Researcher: What surface does this antibody Fv cover on the peptidase M60 domain-containing protein from Sphingobacteriaceae?

Target: MTANNSWPKLTTYFQKNIADRNFNLGDNDLKMIMFHQLWLGFGDDFYIKLSKTTRENRPAVSTDAEKMRYFMLSACQIAQKDLSDFFRKWGFKVDESVYTAIADLNLPAPMQDLTTLRD

Starting design: VH: EVQLVESGAEVKKPGSSVKVSCKASGDTSDSPWMSWVRQAPGQGLEWMGGIHTVLGTANYAQKFQGRVTITADESTSTAYMELSSLRSEDTAVYYCARRSVIRVSRDRKIFFLAVWGQGTTVTVSS VL: QSALTQPASVSGSLGQSVTISCTGSSSDIEGYSSVSWYQQHPGKAPNLMIYDTYRASGVSNRFSGSKSGNTASLTISGLQAEDEADYYCSSVSKGNIWVFGGGTKLTVL

Backbone model:
Amino acid sequence: MTANNSWPKLTTYFQKNIADRNFNLGDNDLKMIMFHQLWLGFGDDFYIKLSKTTRENRPAVSTDAEKMRYFMLSACQIAQKDLSDFFRKWGFKVDESVYTAIADLNLPAPMQDLTTLRD
Amino acid sequence: EVQLVESGAEVKKPGSSVKVSCKASGDTSDSPWMSWVRQAPGQGLEWMGGIHTVLGTANYAQKFQGRVTITADESTSTAYMELSSLRSEDTAVYYCARRSVIRVSRDRKIFFLAVWGQGTTVTVSS
Amino acid sequence: QSALTQPASVSGSLGQSVTISCTGSSSDIEGYSSVSWYQQHPGKAPNLMIYDTYRASGVSNRFSGSKSGNTASLTISGLQAEDEADYYCSSVSKGNIWVFGGGTKLTVL
């Protein structure tokens, strides 16, 4: 499965100023593009490792905010990259403490802007 | 505003294990990394390991690999350090410490141990 | 393998200044590593004084941190009796491994 049919939707979304983007309110097609870009950047094993880690860690998350925080931290840890700029460019609406917690992982930024990835 | 309170002093025999707890109060959501540092009498500070309390991943100093287990229970805001096969040279004060971070730039961060527990004295004697 | 080297002791008279050095490899001091400084009085937990070149909240401006090359320095001006303590530098490596210097005993004469 690729995001080819959805790329025009991303173009429209990224025409907004970053402050006006809201990933949390995006439809499923738009959200799948974000996940697809992580797959393009980090390969097939990314989601396998994410799923395995979640099952083994059994995070005590119940709210959407807690689930989003866990996903953002886990994604950085699995990718071994500080994905803060990627999440901000996508308009993730989370408490700023999440971005501080990402910095606390002590990881390098990606070599390229993952928001530019297409297939 | 974050405070760390450790469990009470322990007296242990050689060959046994000790488990020290560290309960955090206040908002720790911006830096979920917790470390354990020990100090033998008259000696310096020695980092033992730490855990990311959200991701559950632990990291250990090589000296303690195989003898130390660090765990966390996020629902109670409590971290644990268990040291096994105790020897007399494990007699020390065991501190928990919470890491903090400031982002200076996209690629530059400053890390420090901002908050420390009061210390737990563990005495290993026959 | 990572060592942060501190002098074992330093001394100074009331009102003078002292500097405590902390020397390590470039990965421990330069780049993405930063050095933090801790004061410890007998029987007490360590207390954060300096992170990189910044003072922690509530710390007197008599304490300052600096760095050059592979050496971080803690300078204490206007020495007071209460400054008599052990001082440790620390840094974190890329693998999230913390290291501490061996500690420096400051004696106020």
């Amino acid at each position: 499965m690729t995001a080819n049919n959805s790329w025009p939707k991303l173009t429209t979304y990224f025409q907004k100023n970053i402050a006006d983007r809201n990933f949390n309110l995006g439809d499923n097609d738009l959200k799948m593009i974000m996940f697809h870009q992580l797959w393009l950047g980090f390969g097939d094993d990314f989601y396998i490792k994410l799923s395995k880690t979640t099952r083994e860690n059994r995070p005590a998350v119940s709210t959407d905010a807690e689930k989003m925080r866990y996903f953002m931290l886990s994604a950085c840890q699995i990718a071994q990259k500080d994905l803060s700029d990627f999440f901000r460019k996508w308009g993730f609406k989370v408490d700023e403490s999440v971005y501080t917690a990402i910095a606390d992982l002590n990881l390098p930024a990606p070599m390229q802007d993952l928001t530019t990835l297409r297939d | 505003e974050v405070q760390l309170v450790e469990s009470g002093a322990e007296v242990k025999k050689p060959g046994s294990s000790v488990k020290v707890s560290c309960k955090a109060s206040g908002d720790t959501s911006d830096s979920p990394w917790m470390s354990w540092v020990r100090q033998a009498p008259g000696q310096g500070l020695e980092w033992m390991g730490g855990i990311h309390t959200v991701l559950g991943t632990a990291n250990y100093a090589q000296k303690f690999q195989g003898r130390v287990t660090i765990t966390a229970d996020e629902s109670t805001s409590t971290a644990y350090m268990e040291l096994s096969s105790l020897r007399s040279e494990d007699t020390a004060v065991y501190y928990c410490a919470r890491r903090s971070v400031i982002r200076v730039s996209r690629d530059r961060k400053i890390f420090f141990l901002a908050v420390w527990g009061q210390g737990t004295t563990v005495t290993v004697s026959s | 393998q990572s060592a942060l080297t501190q002098p074992a002791s330093v001394s100074g008279s009331l009102g003078q200044s002292v500097t405590i050095s902390c020397t390590g490899s470039s990965s421990d001091i330069e780049g993405y590593s930063s050095v933090s400084w801790y004061q410890q009085h007998p029987g007490k937990a360590p207390n954060l004084m300096i992170y990189d070149t910044y003072r922690a909240s509530g710390v007197s401006n008599r304490f300052s941190g600096s760095k050059s090359g592979n050496t971080a320095s803690l300078t204490i001006s206007g020495l007071q009796a209460e400054d008599e303590a052990d001082y440790y530098c620390s840094s974190v490596s890329k693998g999230n491994i913390w290291v501490f210097g061996g500690g420096t005993k400051l004696t106020v004469l």

Modeller: A mostly helical face, including target Tyr70, Leu73 and Asp104, plus adjoining loops. All structures and outcomes here are computed, not measured. Numbering is sequential along each chain.

Researcher: What does light Ser93Thr do?

Modeller: Predicted binding is about unchanged, so the parent sequence, our running best, stays. The serine's backbone hydrogen bonds to target Asn106, while threonine only grazes it, suggesting that bond matters little.

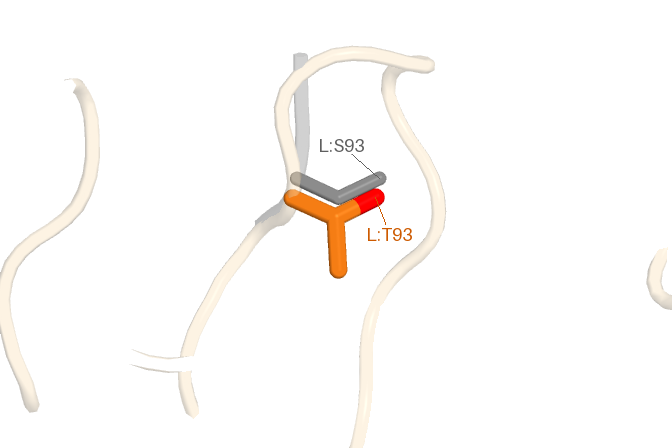
Light Ser93Thr, old side chain gray and new orange; target residues, blue in close-ups, are too distant to appear. The close-ups each come from a single predicted structure, whose polar contacts are dashed; the text goes by what most predictions agree on, which may be fewer bonds.

Researcher: And heavy Lys109Arg?

Modeller: It is predicted to weaken binding greatly. Lysine forms a salt bridge with target Asp82, rests against target Ala103 and hydrogen bonds to the target's Leu107 backbone. The mutant cannot be placed reliably. Arginine keeps the charge, so its broader tip may be the trouble.

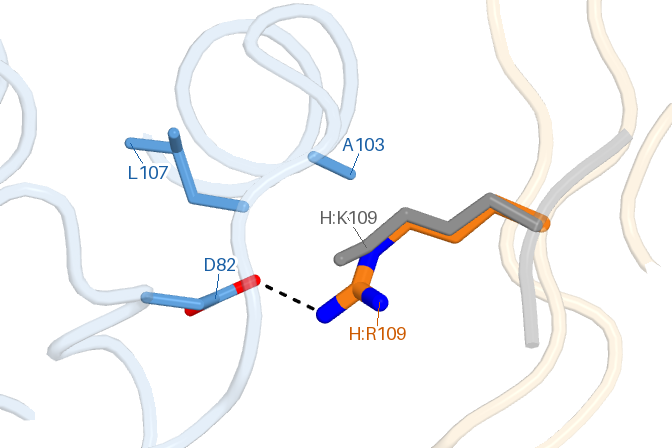
Heavy Lys109Arg with target Asp82, Ala103 and Leu107.

Researcher: What about heavy Leu55Asn?

Modeller: That swap is expected to hurt badly. Leucine nestles among target Tyr70, Leu73, Ser74 and Gln77, its backbone bonded to target Asn57. No dependable pose emerges with asparagine, whose polar amide probably suits this partly greasy patch poorly.

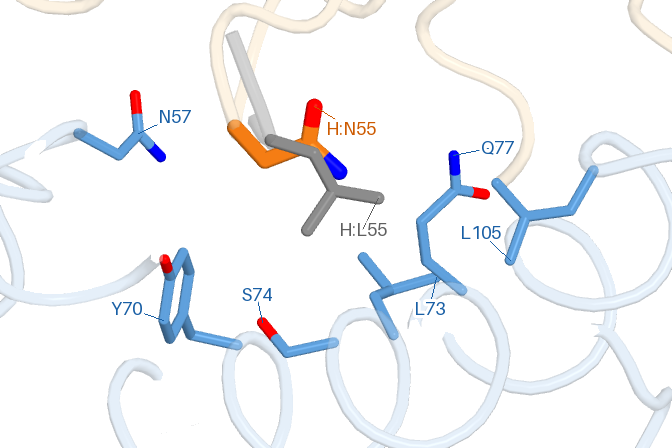
Heavy Leu55Asn, overlaid on the earlier pose, with target Asn57, Tyr70, Leu73 and Gln77.

Researcher: How does heavy Arg106Ser fare?

Modeller: It is inferior by the score. Arginine pairs with target Asp85, a salt bridge serine cannot make. That may be the cost, though the mutant's placement is uncertain.

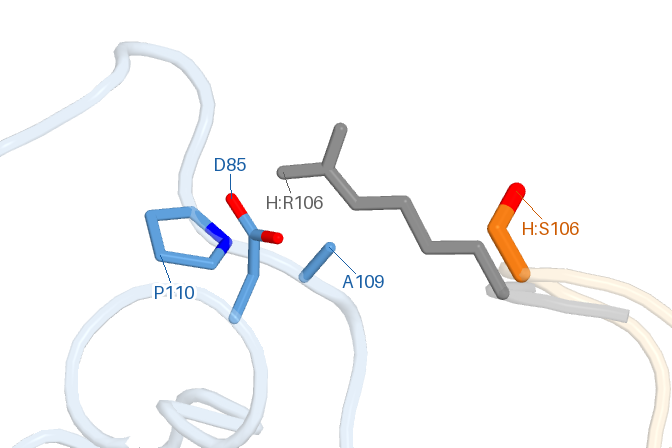
Heavy Arg106Ser with target Asp85, Ala109 and Pro110.

Researcher: And heavy His52Val, in the second heavy-chain binding loop?

Modeller: This is predicted to strengthen binding, and becomes the parent sequence. Both residues lean on target Leu105, but compact, nonpolar valine may match it better. Heavy Trp33 gains contact with target Asp104, and heavy Lys109 bonds to the target's Ala103 backbone, although some contacts vanish, including heavy Val54 against target Leu73.

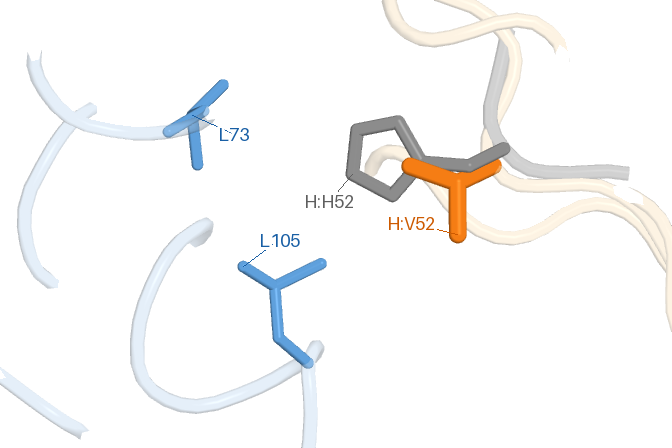
Heavy His52Val with target Leu73 and Leu105.

Researcher: What happens with heavy Lys109Met?

Modeller: It is about level by the score and is not kept. Methionine still lies against target Ala103 but loses the hydrogen bond to its backbone. The binder shifts, gaining a salt bridge from heavy Arg103 to target Asp104 while heavy Ser29 loses its bonds. Positive charge at heavy position 109 seems dispensable here.

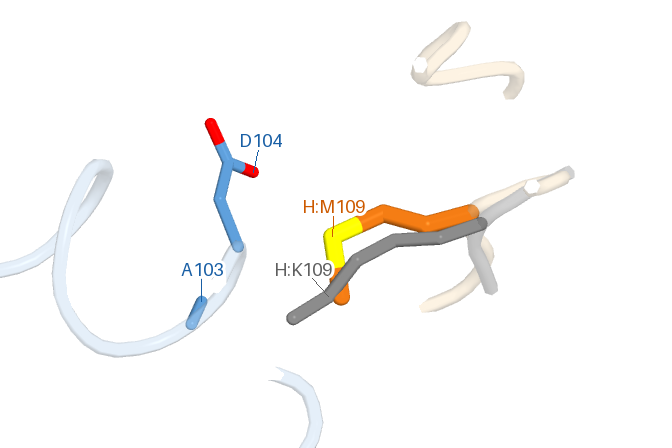
Heavy Lys109Met, the old binder overlaid on the new pose, with target Ala103 and Asp104.

Researcher: And heavy Phe111Tyr?

Modeller: This mutant is predicted to diminish binding sharply. Phenylalanine, in the third heavy-chain loop, sits against target Asp104 and Asn106. There may be no room for an added hydroxyl, but the mutant's structure is too uncertain to tell.

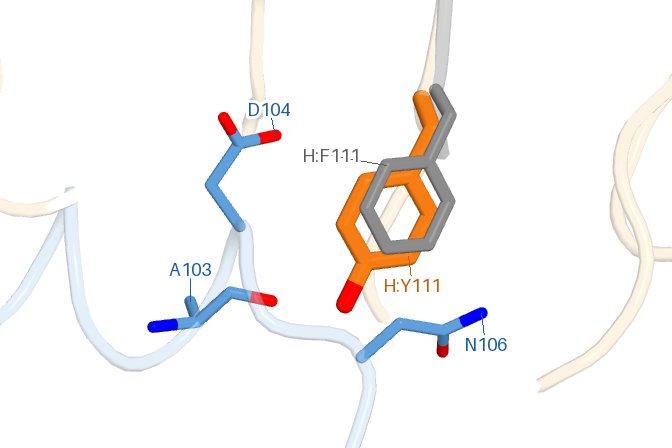
Heavy Phe111Tyr, overlaid on the earlier pose, with target Ala103, Asp104 and Asn106.

Researcher: What of heavy Asp30Leu, in the first heavy-chain loop?

Modeller: By the score it is far inferior. Aspartate lies against target Ser97 and Thr100, whereas the leucine mutant finds no convincing position. Those small polar neighbours plausibly prefer a polar partner.

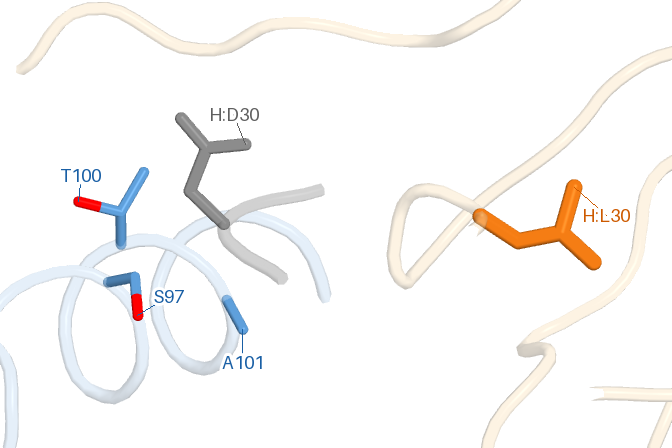
Heavy Asp30Leu, overlaid on the earlier pose, with target Ser97, Thr100 and Ala101.

Researcher: Suppose heavy Pro32Arg, Thr57Ser and Arg106Phe come together?

Modeller: Together they are expected to hurt severely. In the parent sequence, the proline meets target Ala101 and Asp104, the threonine skims target Gln77, and the arginine no longer holds a consistent contact. The mutant has no trustworthy pose. A long arginine replacing proline could crowd the helix, but no single swap can be blamed.

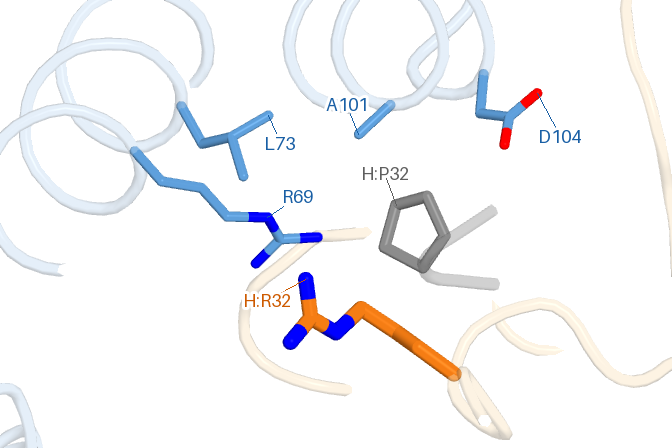
Heavy Pro32Arg with target Arg69, Leu73, Ala101 and Asp104.

Researcher: And heavy Trp33Thr?

Modeller: It is predicted to boost binding and is carried forward. Tryptophan presses on target Asp104 and bonds to its backbone. Threonine hydrogen bonds to that residue through both backbone and side chain, so a small hydroxyl-bearing residue may suit the aspartate better. Heavy Lys109 also moves its hydrogen bond from target Ala103 back to target Leu107.

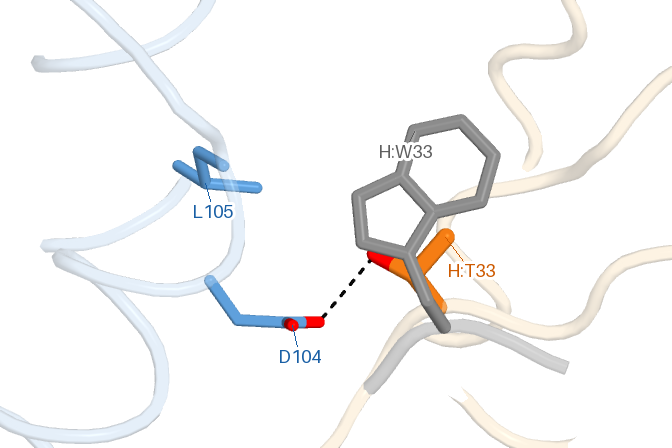
Heavy Trp33Thr with target Asp104 and Leu105.

Researcher: How about heavy Lys109Pro?

Modeller: That is predicted to weaken binding. Lysine's contacts with target Asp82, Ala103 and Leu107 all go, and proline makes no lasting replacement. Given the methionine and arginine results, this position seems to favor a long, slender, flexible side chain.

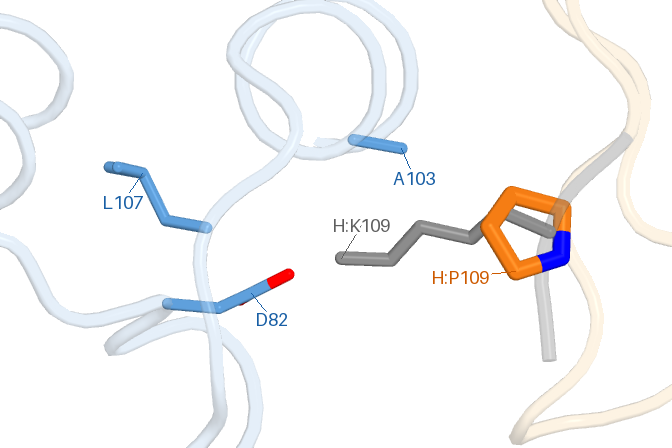
Heavy Lys109Pro with target Asp82, Ala103 and Leu107.

Researcher: What does heavy Ser29Asp do?

Modeller: It is expected to hurt. Serine hydrogen bonds to target Ser97 and, through its backbone, to target Arg69. Aspartate hardly reaches either, and neighbouring heavy Asp30 loses its hold on target Ser97 and Thr100. Adjacent negative charges may unsettle the loop.

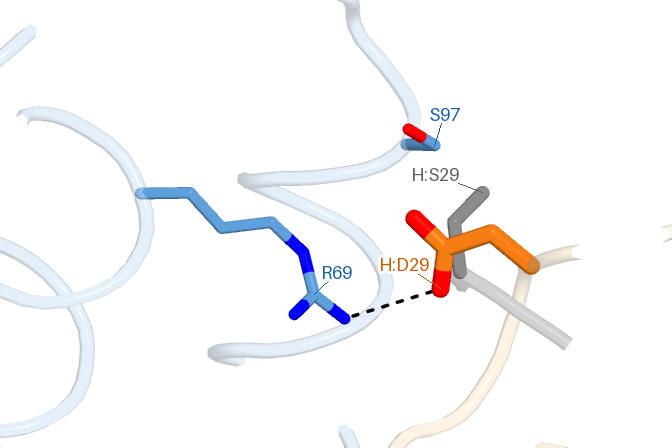
Heavy Ser29Asp with target Arg69 and Ser97.

Researcher: And heavy Ser29Arg?

Modeller: This mutant is superior by the score and becomes the parent sequence. It keeps the backbone bond to target Arg69 and drops the bond to target Ser97, so the contacts do not explain the gain. Attraction to nearby target Asp95 is conceivable, but no salt bridge is predicted.

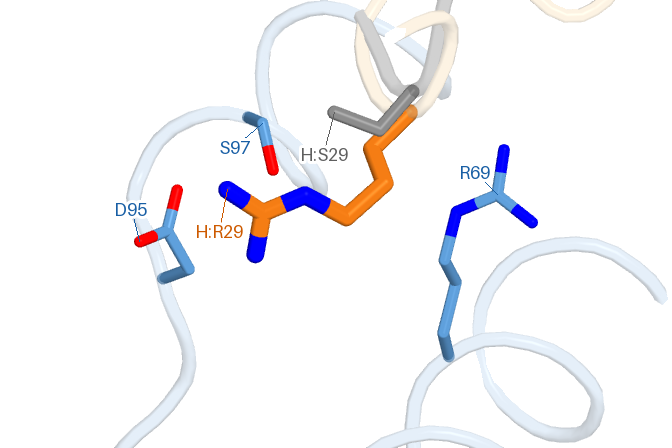
Heavy Ser29Arg with target Arg69, Asp95 and Ser97.

Researcher: What about heavy Ser31Gly and Pro32Ala with light Glu30Gly?

Modeller: The combination is expected to help, and is kept. Where serine only brushes target Asp104, heavy Gly31 bonds through its backbone to target Arg69. Proline rests on target Ala101 and Asp104; alanine rests on target Ala101 and Leu105 and makes a backbone hydrogen bond to target Asp104, plausibly using the amide hydrogen proline lacks. Light position 30 has no stable contact either way. Heavy Val54 settles against target Tyr70 and Leu73 but loses its bond to target Asn57, and heavy Leu55 leaves target Leu73. The credit cannot be divided among the swaps.

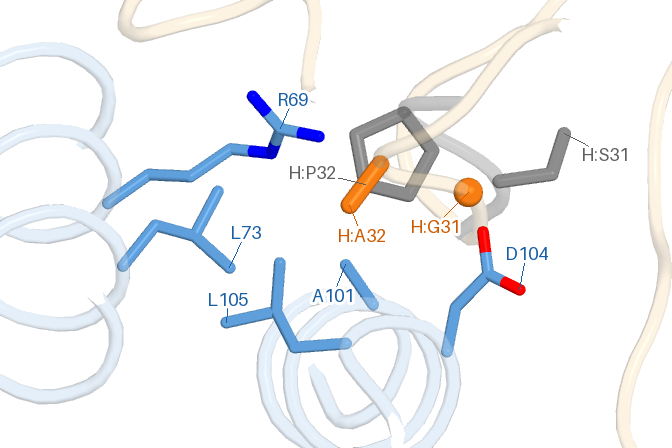
Heavy Ser31Gly and Pro32Ala with target Arg69, Ala101, Asp104 and Leu105.

Researcher: Which design is best overall?

Modeller: That one, which is predicted to bind far better than the start. It carries heavy Ser29Arg, Ser31Gly, Pro32Ala, Trp33Thr and His52Val, plus light Glu30Gly.

Final design: VH: EVQLVESGAEVKKPGSSVKVSCKASGDTRDGATMSWVRQAPGQGLEWMGGIVTVLGTANYAQKFQGRVTITADESTSTAYMELSSLRSEDTAVYYCARRSVIRVSRDRKIFFLAVWGQGTTVTVSS VL: QSALTQPASVSGSLGQSVTISCTGSSSDIGGYSSVSWYQQHPGKAPNLMIYDTYRASGVSNRFSGSKSGNTASLTISGLQAEDEADYYCSSVSKGNIWVFGGGTKLTVL

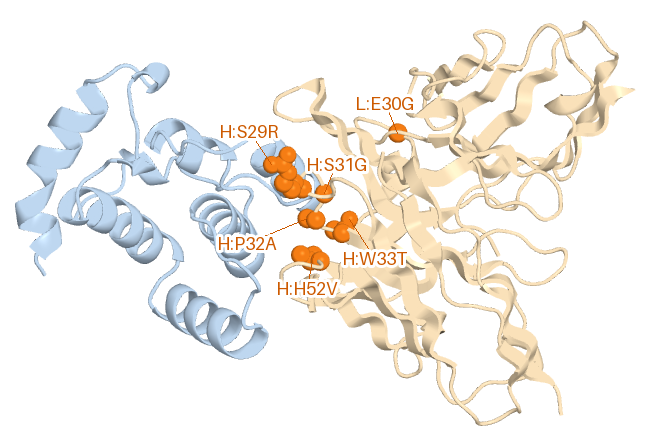
The final complex, target pale blue and binder pale orange, with side chains changed from the start as orange spheres.

Researcher: So what does this target want from a binder?

Modeller: The predictions favor surrounding target Asp104 with hydrogen bonds from heavy Ala32 and Thr33, a salt bridge from heavy Arg99, and nonpolar contact from heavy Val101 and Phe111. They favor aliphatic side chains at heavy 52, 54 and 55 over the patch around target Tyr70, Leu73 and Leu105. Target Arg69 takes backbone bonds from heavy Arg29 and Gly31, with polar heavy Asp30 between them. Heavy Arg103 and Lys109 pair with target Asp82, though methionine is tolerated in place of that lysine.

On the heavy chain, they disfavor aspartate at 29, leucine at 30, asparagine at 55, arginine or proline at 109, tyrosine at 111 and, at least in the starting design, serine at 106.